Designing an antibody Fv against a DUF6898 protein

How does an antibody grip a surface where greasy and charged groups lie side by side? This site on a DUF6898 domain-containing protein from Rhodospirillales spans several strands and a helix, and a binder must cover its hydrophobic patches without burying polar groups unpartnered.

Target sequence: MVGNRAPGKGQTAGNGAGNGVGEVLFEFQRVGSYLKVMAIDPVTATEVSVVGPATGSLELLKRTAISKLQFVLKRDAAKR

Starting Fv: VH: QVQLVQSGAEVKKPGSSVKVSCKASGYTIIDHSLHWVRQAPGQGLEWMGIIEPFNDEAYYNQRFKGRVTITADESTSTAYMELSSLRSEDTAVYYCARESISNNYLEYWGQGTLVTVSS VL: DIVMTQTPLSLSVTPGQPASISCRSSQSLLESNGINYLHWYLQKPGQSPQLLIYKASNRLSGVPDRFSGSGSGTDFTLKISRVEAEDVGVYYCMQFNKIPYTFGQGTKLEIK

Modelled complex:
Amino acid sequence: MVGNRAPGKGQTAGNGAGNGVGEVLFEFQRVGSYLKVMAIDPVTATEVSVVGPATGSLELLKRTAISKLQFVLKRDAAKR
Amino acid sequence: QVQLVQSGAEVKKPGSSVKVSCKASGYTIIDHSLHWVRQAPGQGLEWMGIIEPFNDEAYYNQRFKGRVTITADESTSTAYMELSSLRSEDTAVYYCARESISNNYLEYWGQGTLVTVSS
Amino acid sequence: DIVMTQTPLSLSVTPGQPASISCRSSQSLLESNGINYLHWYLQKPGQSPQLLIYKASNRLSGVPDRFSGSGSGTDFTLKISRVEAEDVGVYYCMQFNKIPYTFGQGTKLEIK
Repeated sequence: MVGNRAPGKGQTAGNGAGNGVGEVLFEFQRVGSYLKVMAIDPVTATEVSVVGPATGSLELLKRTAISKLQFVLKRDAAKR
Repeated sequence: QVQLVQSGAEVKKPGSSVKVSCKASGYTIIDHSLHWVRQAPGQGLEWMGIIEPFNDEAYYNQRFKGRVTITADESTSTAYMELSSLRSEDTAVYYCARESISNNYLEYWGQGTLVTVSS
Repeated sequence: DIVMTQTPLSLSVTPGQPASISCRSSQSLLESNGINYLHWYLQKPGQSPQLLIYKASNRLSGVPDRFSGSGSGTDFTLKISRVEAEDVGVYYCMQFNKIPYTFGQGTKLEIK
């Protein structure tokens, strides 16, 4: 890979359609053979990250990051 | 209150395996990536690998050539590092360390576990 | 692997005097997002490493303001404006850009 040509801002997952997570921002870092995908809920400023292979599906990593973010947001809302 | 408490020191023979535990408290273990770093006596720090406990995936420093296995058990809030085919140069203090979510640094470290490999 | 080279490897400082530690990487640590994934750790005698500075220049909350980090690309510096007895230990720079993550050899700081 030529490297990360542009640091990514996240993309929306769809406003008003999701359960518990609306707009999600993503950031990516290539760490050699691996990518770190950070997902950010801009409303709460809650952030999560996941790591996966750089040769794997970026879309799968983004879905994993969204799943982690949804889990954290739901758990944190229950704790208050 | 975040704490990473590791298992006690071990003395091993060459060719055997060691499994070091790292028990997390004060946070939910699946929220953070967890790393293993070792330090040979009088030497610097060497990164060994990382686990993402949320989906139970681990990634390793290739210099260990498949000798290291990192796992996590959410039900006991404990991570493990197993190093096989031990050699004398594997004598070191082994640390677990929790990565920050947003800033990509190792923020909390276990107390370290001395593993001595001697014939 | 990215090689991290620290200088000096040992430093003996009179209390109250400044100290400066250099860290040089074999590859640029400046990513296209404008961030250098370069961190500074202190390992006090008998203790685990502790983070001082992250992303080249950001002081971790609770770290005294006499510690500062600077640099970009391949050359980085940790400065202590006035060394205190509690600052004794080994200082490591670490790159968090590319697996395997790597540390400098360490700089031992002593009080003379």

Residues are numbered sequentially along each chain, not by an antibody scheme. All structures and outcomes here are predictions, with no experimental measurements behind them. Each candidate is compared with the baseline, the best design so far.

1. What happens when heavy-chain S33L and F54W enlarge a serine grazing target V51 and a phenylalanine resting on target T64, S67, K68 and F71? Predicted affinity decreases. No reliable binding pose emerges; crowding is plausible, but neither mutation can be blamed individually.

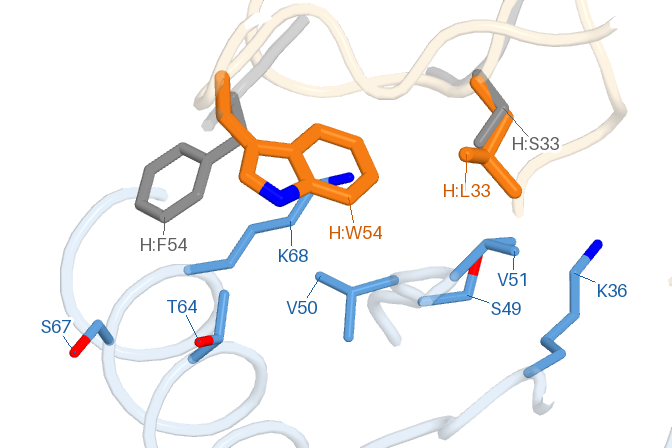
Heavy-chain S33L and F54W are overlaid on the baseline pose near target V51, T64, S67 and K68, with old side chains gray, new ones orange and target residues blue. Only one of the repeated predictions is pictured each time, with dashes for its possible hydrogen bonds; the discussion ignores those that don't recur across predictions.

2. Heavy-chain Y59 covers target Y34, V51, G52 and P53 and hydrogen-bonds to the V51 backbone. What does Y59I do? It is predicted to be tolerated, with no clear gain, so the baseline stays. Isoleucine keeps only the packing against Y34 and V51, which may be the part that matters most.

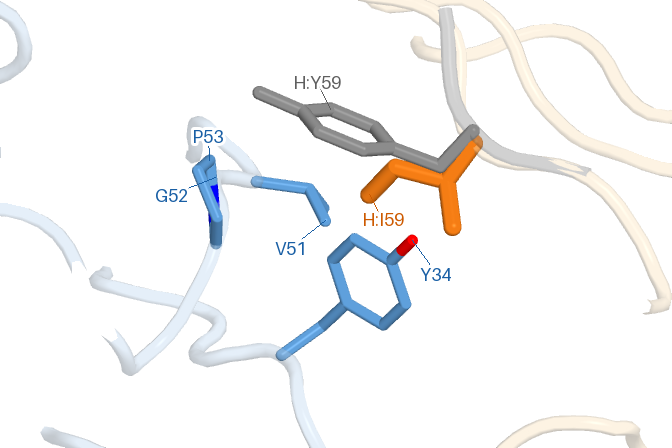
Heavy-chain Y59I is shown with target Y34, V51, G52 and P53.

3. Heavy-chain D31 forms a salt bridge with target R75 and a backbone hydrogen bond to K68, while the light-chain F96 backbone bonds to target Q29. How do D31I and F96S fare together? Predicted affinity increases greatly, and both enter the baseline. I31 keeps the backbone bond and meets target V72, S96 only brushes the target, and heavy-chain T28 now engages target F71 and R75. Better coverage of the helix may outweigh contacts lost elsewhere, though the credit cannot be divided.

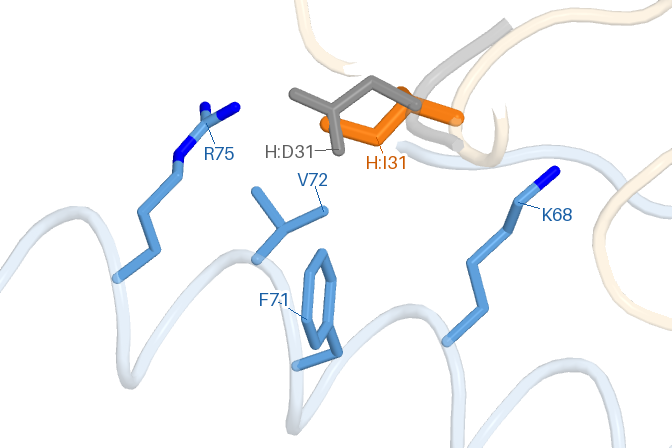
Heavy-chain D31I is shown with target K68, F71, V72 and R75.

4. What if heavy-chain I31Q puts an amide where isoleucine meets target K68 and V72? The candidate is expected to be a weaker binder. Glutamine retains those contacts and adds a hydrogen bond to target R75, so perhaps that bond fails to repay the cost of stripping water from the amide.

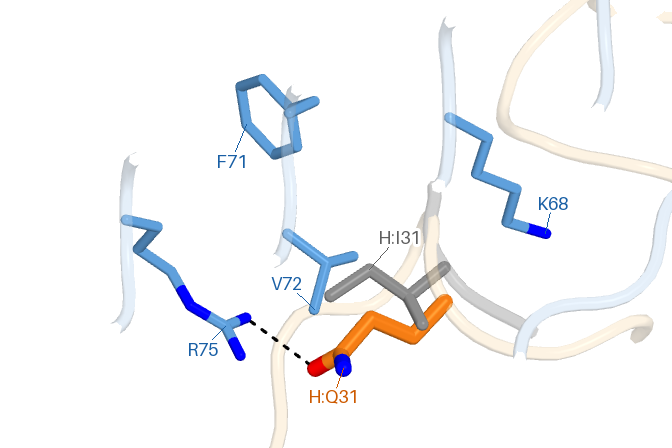
Heavy-chain I31Q appears beside target K68, F71, V72 and R75.

5. Heavy-chain N104 hydrogen-bonds to target Q29 and K36. How does the nonpolar N104I compare? It is computed to be highly unfavorable. Isoleucine lies against target Q29, V31 and K36, but its side chain cannot hydrogen-bond, probably leaving polar groups poorly satisfied.

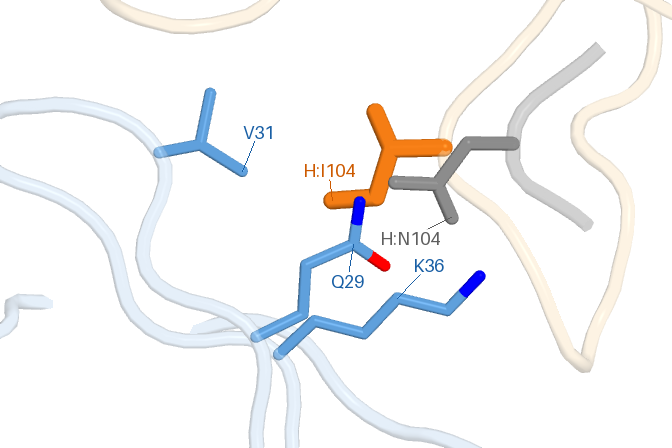
Heavy-chain N104I is shown with target Q29, V31 and K36.

6. Heavy-chain E52 touches target V50 and V51, bonds to the V51 backbone and pairs with K68. What follows from E52M? Predicted affinity decreases sharply. The complex cannot be modelled with confidence, plausibly because methionine offers similar reach without the carboxylate.

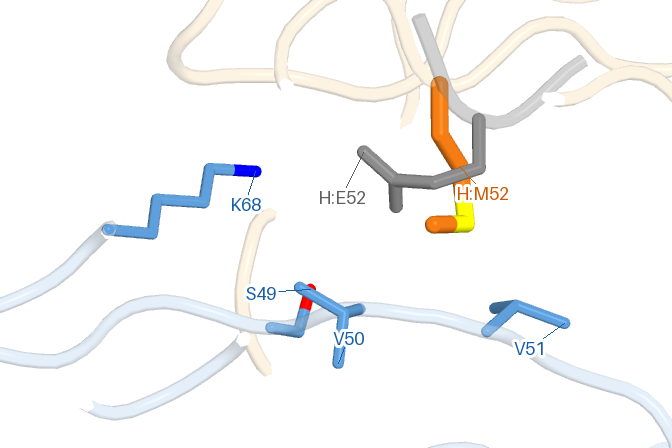
Heavy-chain E52M appears with target S49, V50, V51 and K68.

7. Heavy-chain I50 touches target Y34, and light-chain I99 touches target V31 and Y34. What comes of combining I50K and I99G? The pair is predicted to be severely damaging. No dependable pose results; a buried charge, lost hydrophobic packing or a looser loop could each be responsible.

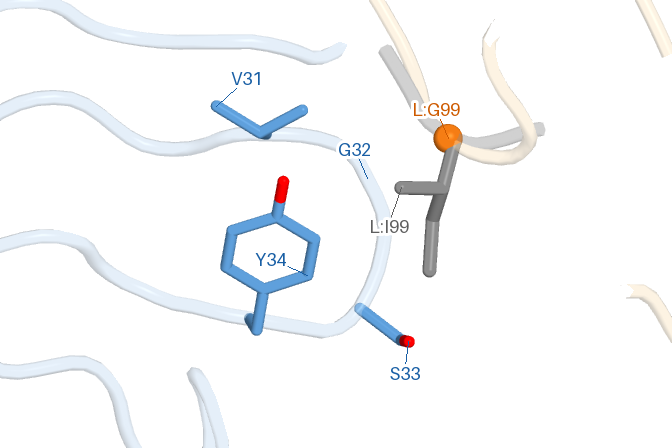
Light-chain I99G is shown with target V31, G32, S33 and Y34.

8. Heavy-chain F54 lies along target T64, S67 and K68. How does F54V, smaller but still hydrophobic, perform? This candidate is expected to be a much weaker binder. Its placement is uncertain, but valine is probably too short to cover the helix. The earlier tryptophan candidate hints that extra bulk is no remedy, although it carries another mutation.

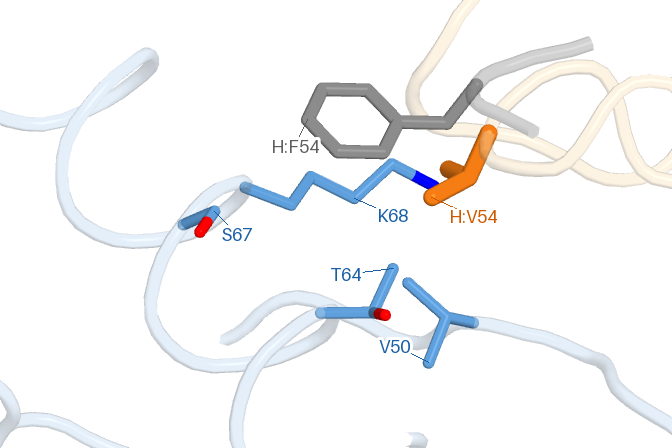
Heavy-chain F54V is overlaid on the baseline pose near target V50, T64, S67 and K68.

9. Light-chain K98 only skims target V31 and G32. What does removing its charge with K98Q do? Predicted affinity increases, and this becomes the baseline. Glutamine settles against those residues, light-chain I99 makes a backbone-to-backbone hydrogen bond with V31, and light-chain Y101 bonds to target K36, though some heavy-chain contacts lapse. A neutral side chain may sit more easily against this uncharged turn.

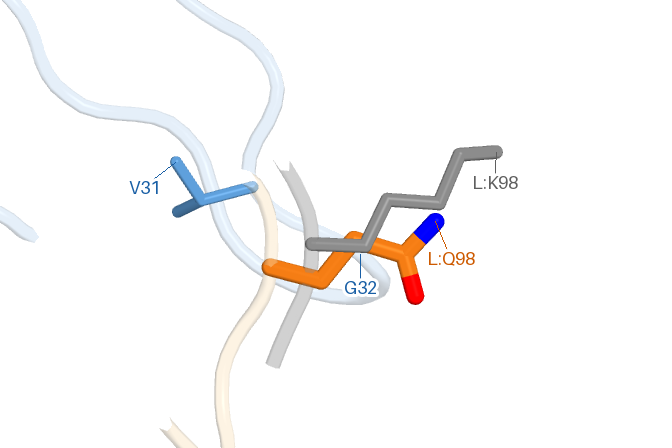
Light-chain K98Q is shown with target V31 and G32.

10. Light-chain E31 has no lasting contact with the target. Does E31S matter? It is computed to be unfavorable. Serine makes no steady contact either, while light-chain I99 loses its hold on target V31 and other contacts shift. The effect seems indirect, and its cause is unclear.

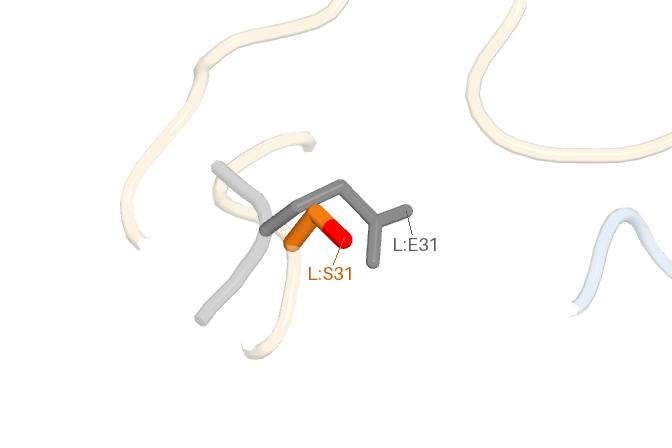
Light-chain E31S is shown with no target residue close enough to draw.

11. Heavy-chain I31 now touches target K68, F71 and V72, while heavy-chain N104 bonds to target Q29 and K36. Where do I31N and N104R lead? Predicted affinity decreases steeply. N31 keeps only the backbone bond to K68, and R104 reaches target Q29 and V31 but loses K36. Reduced helix packing and repulsion between arginine and lysine could both contribute.

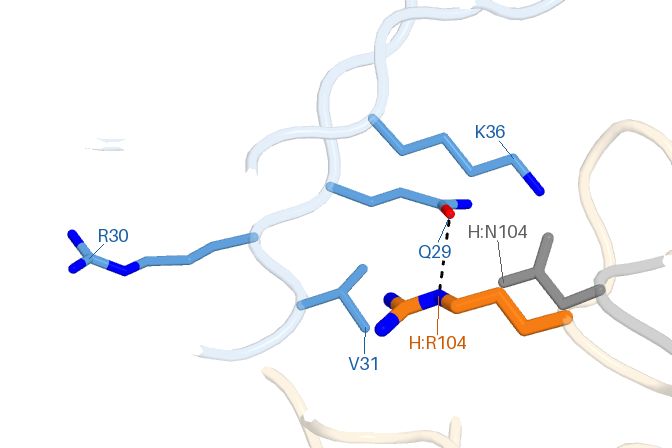
Heavy-chain N104R appears with target Q29, R30, V31 and K36.

12. Suppose heavy-chain N104D and light-chain S96D add acids where asparagine bonds to target Q29 and K36 and serine grazes target Q29 and V31. What then? The combination is predicted to be very damaging. D104 holds no steady contact, D96 bonds to Q29 through its backbone, and light-chain I99 loses its backbone bond. A nearby lysine apparently does not guarantee a salt bridge, though either acid could be at fault.

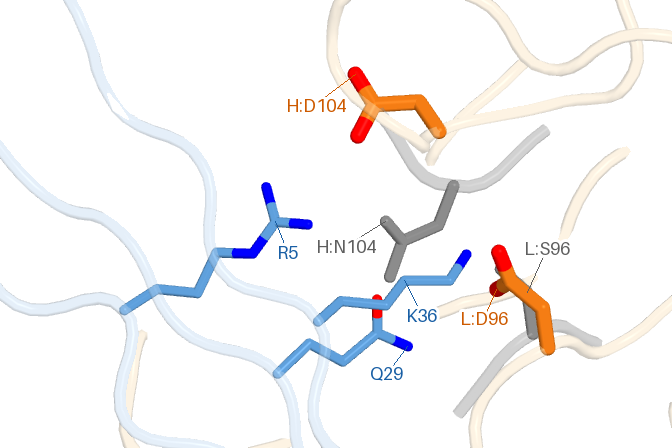
Heavy-chain N104D and light-chain S96D appear near target R5, Q29 and K36, with the old binder overlaid on the new pose.

13. Heavy-chain E52 engages target V50, V51 and K68, whereas heavy-chain D56 has no stable partner on the target. How do E52D and D56N fare? The candidate is expected to be a weaker binder. D52 keeps the salt bridge and the bond to V51 but leaves V50, and N56 remains unengaged. The shorter acid may shift the loop, since neighboring contacts with target F71 and P53 disappear, but D56N could also matter.

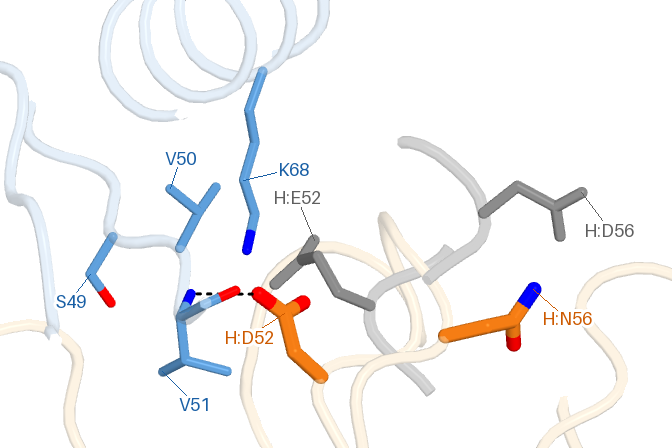
Heavy-chain E52D and D56N are shown with target S49, V50, V51 and K68.

14. Light-chain S96 and N97 lightly brush the target stretch from Q29 to G32. What is the effect of S96Q with N97I? Together they are computed to be strongly unfavorable. Both new residues still make only glancing contact, while hydrogen bonds to target V31, K36 and S49 vanish elsewhere. The added bulk may displace the loop.

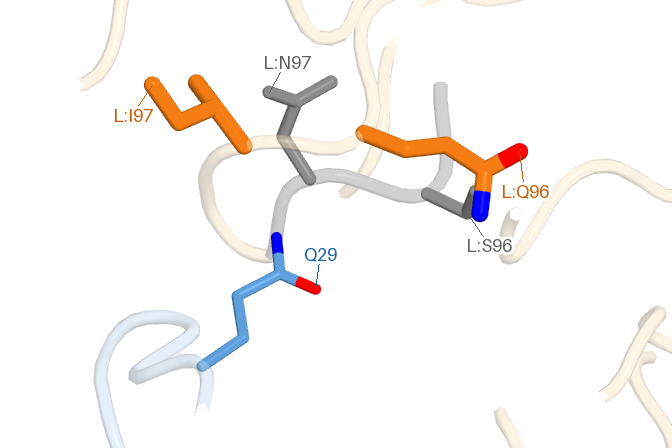
Light-chain S96Q and N97I are shown with target Q29.

15. Heavy-chain S102 touches target M38 and hydrogen-bonds to E47, while heavy-chain D56 remains unengaged. What do D56G and S102R bring? The pair is predicted to be advantageous and joins the baseline. G56 has no steady contact, but R102 keeps M38 and forms salt bridges with target E27 and E47. A long, positive side chain plausibly suits this acidic patch, though this candidate cannot separate the mutations.

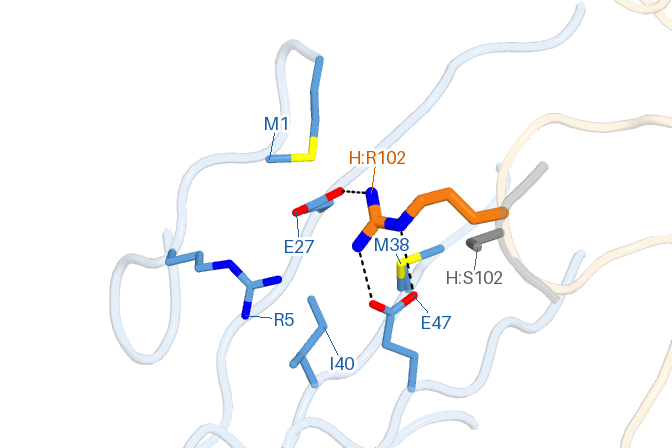
Heavy-chain S102R is shown with target E27, M38, I40 and E47.

16. With heavy-chain R102 touching target E27, M38 and E47, what does R102S do while heavy-chain G56 stays? Predicted affinity decreases, so arginine remains. Serine retains only M38. This isolates a contribution from arginine, most likely through its salt bridges.

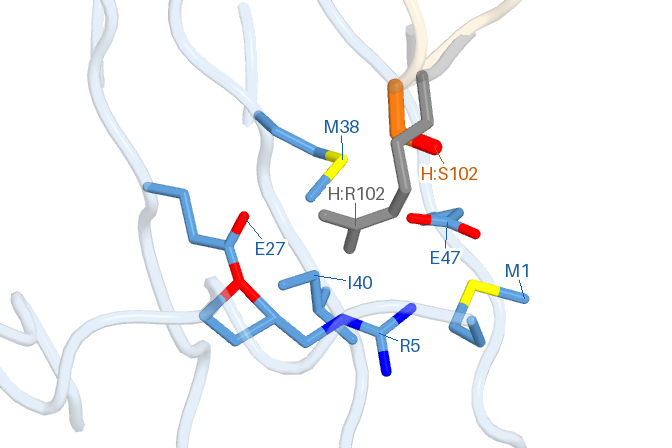
Heavy-chain R102S is shown with target E27, M38, I40 and E47.

17. Heavy-chain I30 rests on target F71, and heavy-chain I101 lies against target E47 and V48 with a backbone bond to S49. How do the more polar I30Q and I101T compare? Predicted affinity is essentially unchanged, and the baseline stays. All these contacts persist, suggesting that neither position strictly needs isoleucine.

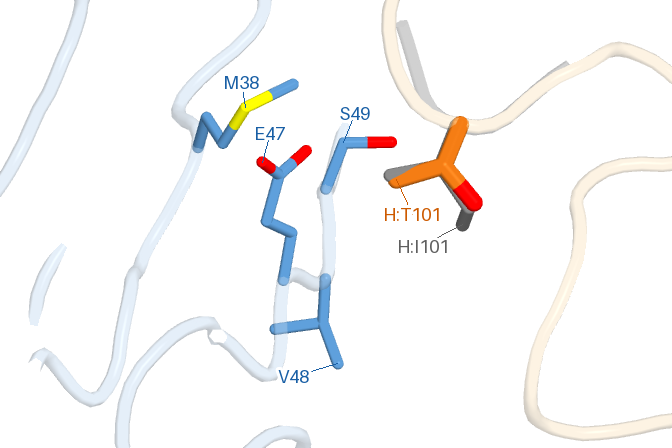
Heavy-chain I101T appears with target M38, E47, V48 and S49.

18. What if heavy-chain E52R reverses the charge of the residue touching target V50, the V51 backbone and K68? The candidate is expected to be a far weaker binder. No trustworthy pose is found. Arginine probably repels K68 and cannot accept the backbone hydrogen bond that glutamate does.

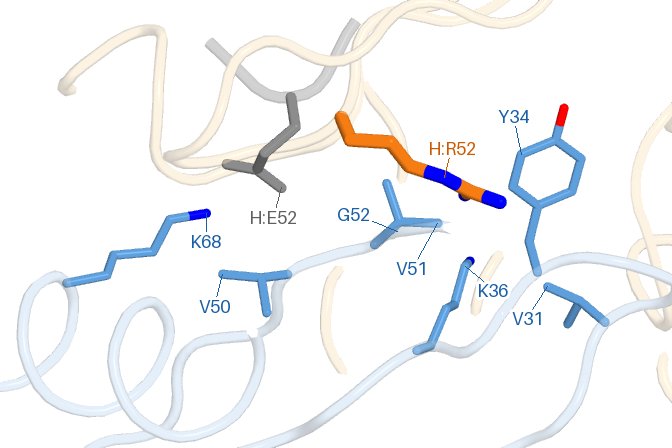
Heavy-chain E52R is overlaid on the baseline pose near target Y34, V50, V51 and K68.

The best design overall is candidate 15, carrying heavy-chain D31I, D56G and S102R with light-chain F96S and K98Q. It is expected to be a much stronger binder than the start, and its interface is modelled with confidence.

Final Fv: VH: QVQLVQSGAEVKKPGSSVKVSCKASGYTIIIHSLHWVRQAPGQGLEWMGIIEPFNGEAYYNQRFKGRVTITADESTSTAYMELSSLRSEDTAVYYCARESIRNNYLEYWGQGTLVTVSS VL: DIVMTQTPLSLSVTPGQPASISCRSSQSLLESNGINYLHWYLQKPGQSPQLLIYKASNRLSGVPDRFSGSGSGTDFTLKISRVEAEDVGVYYCMQSNQIPYTFGQGTKLEIK

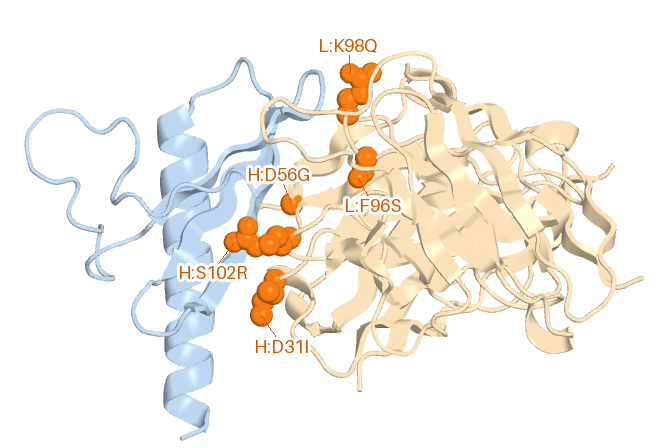
The whole final complex shows the target in pale blue and the binder in pale orange, with side chains that differ from the start as orange spheres.

What, then, does this target want? Along its helix, the predictions favor an aromatic ring at heavy-chain F54 and a hydrophobic side chain at heavy-chain I31. They also favor well-matched polar partners on the heavy chain: E52 for target K68 and the V51 backbone, neutral N104 for target Q29 and K36, and R102 for target E27 and E47. Around target V31, they favor neutral light-chain Q98 beside hydrophobic light-chain I99. Heavy-chain positions 30, 59 and 101 appear more forgiving.

The predictions argue against removing or reversing the charge at heavy-chain 52, shrinking heavy-chain 54 or replacing the amide at heavy-chain 104. They also counsel caution with added bulk at light-chain 96 and 97 and with losing light-chain E31, even though these positions scarcely meet the target.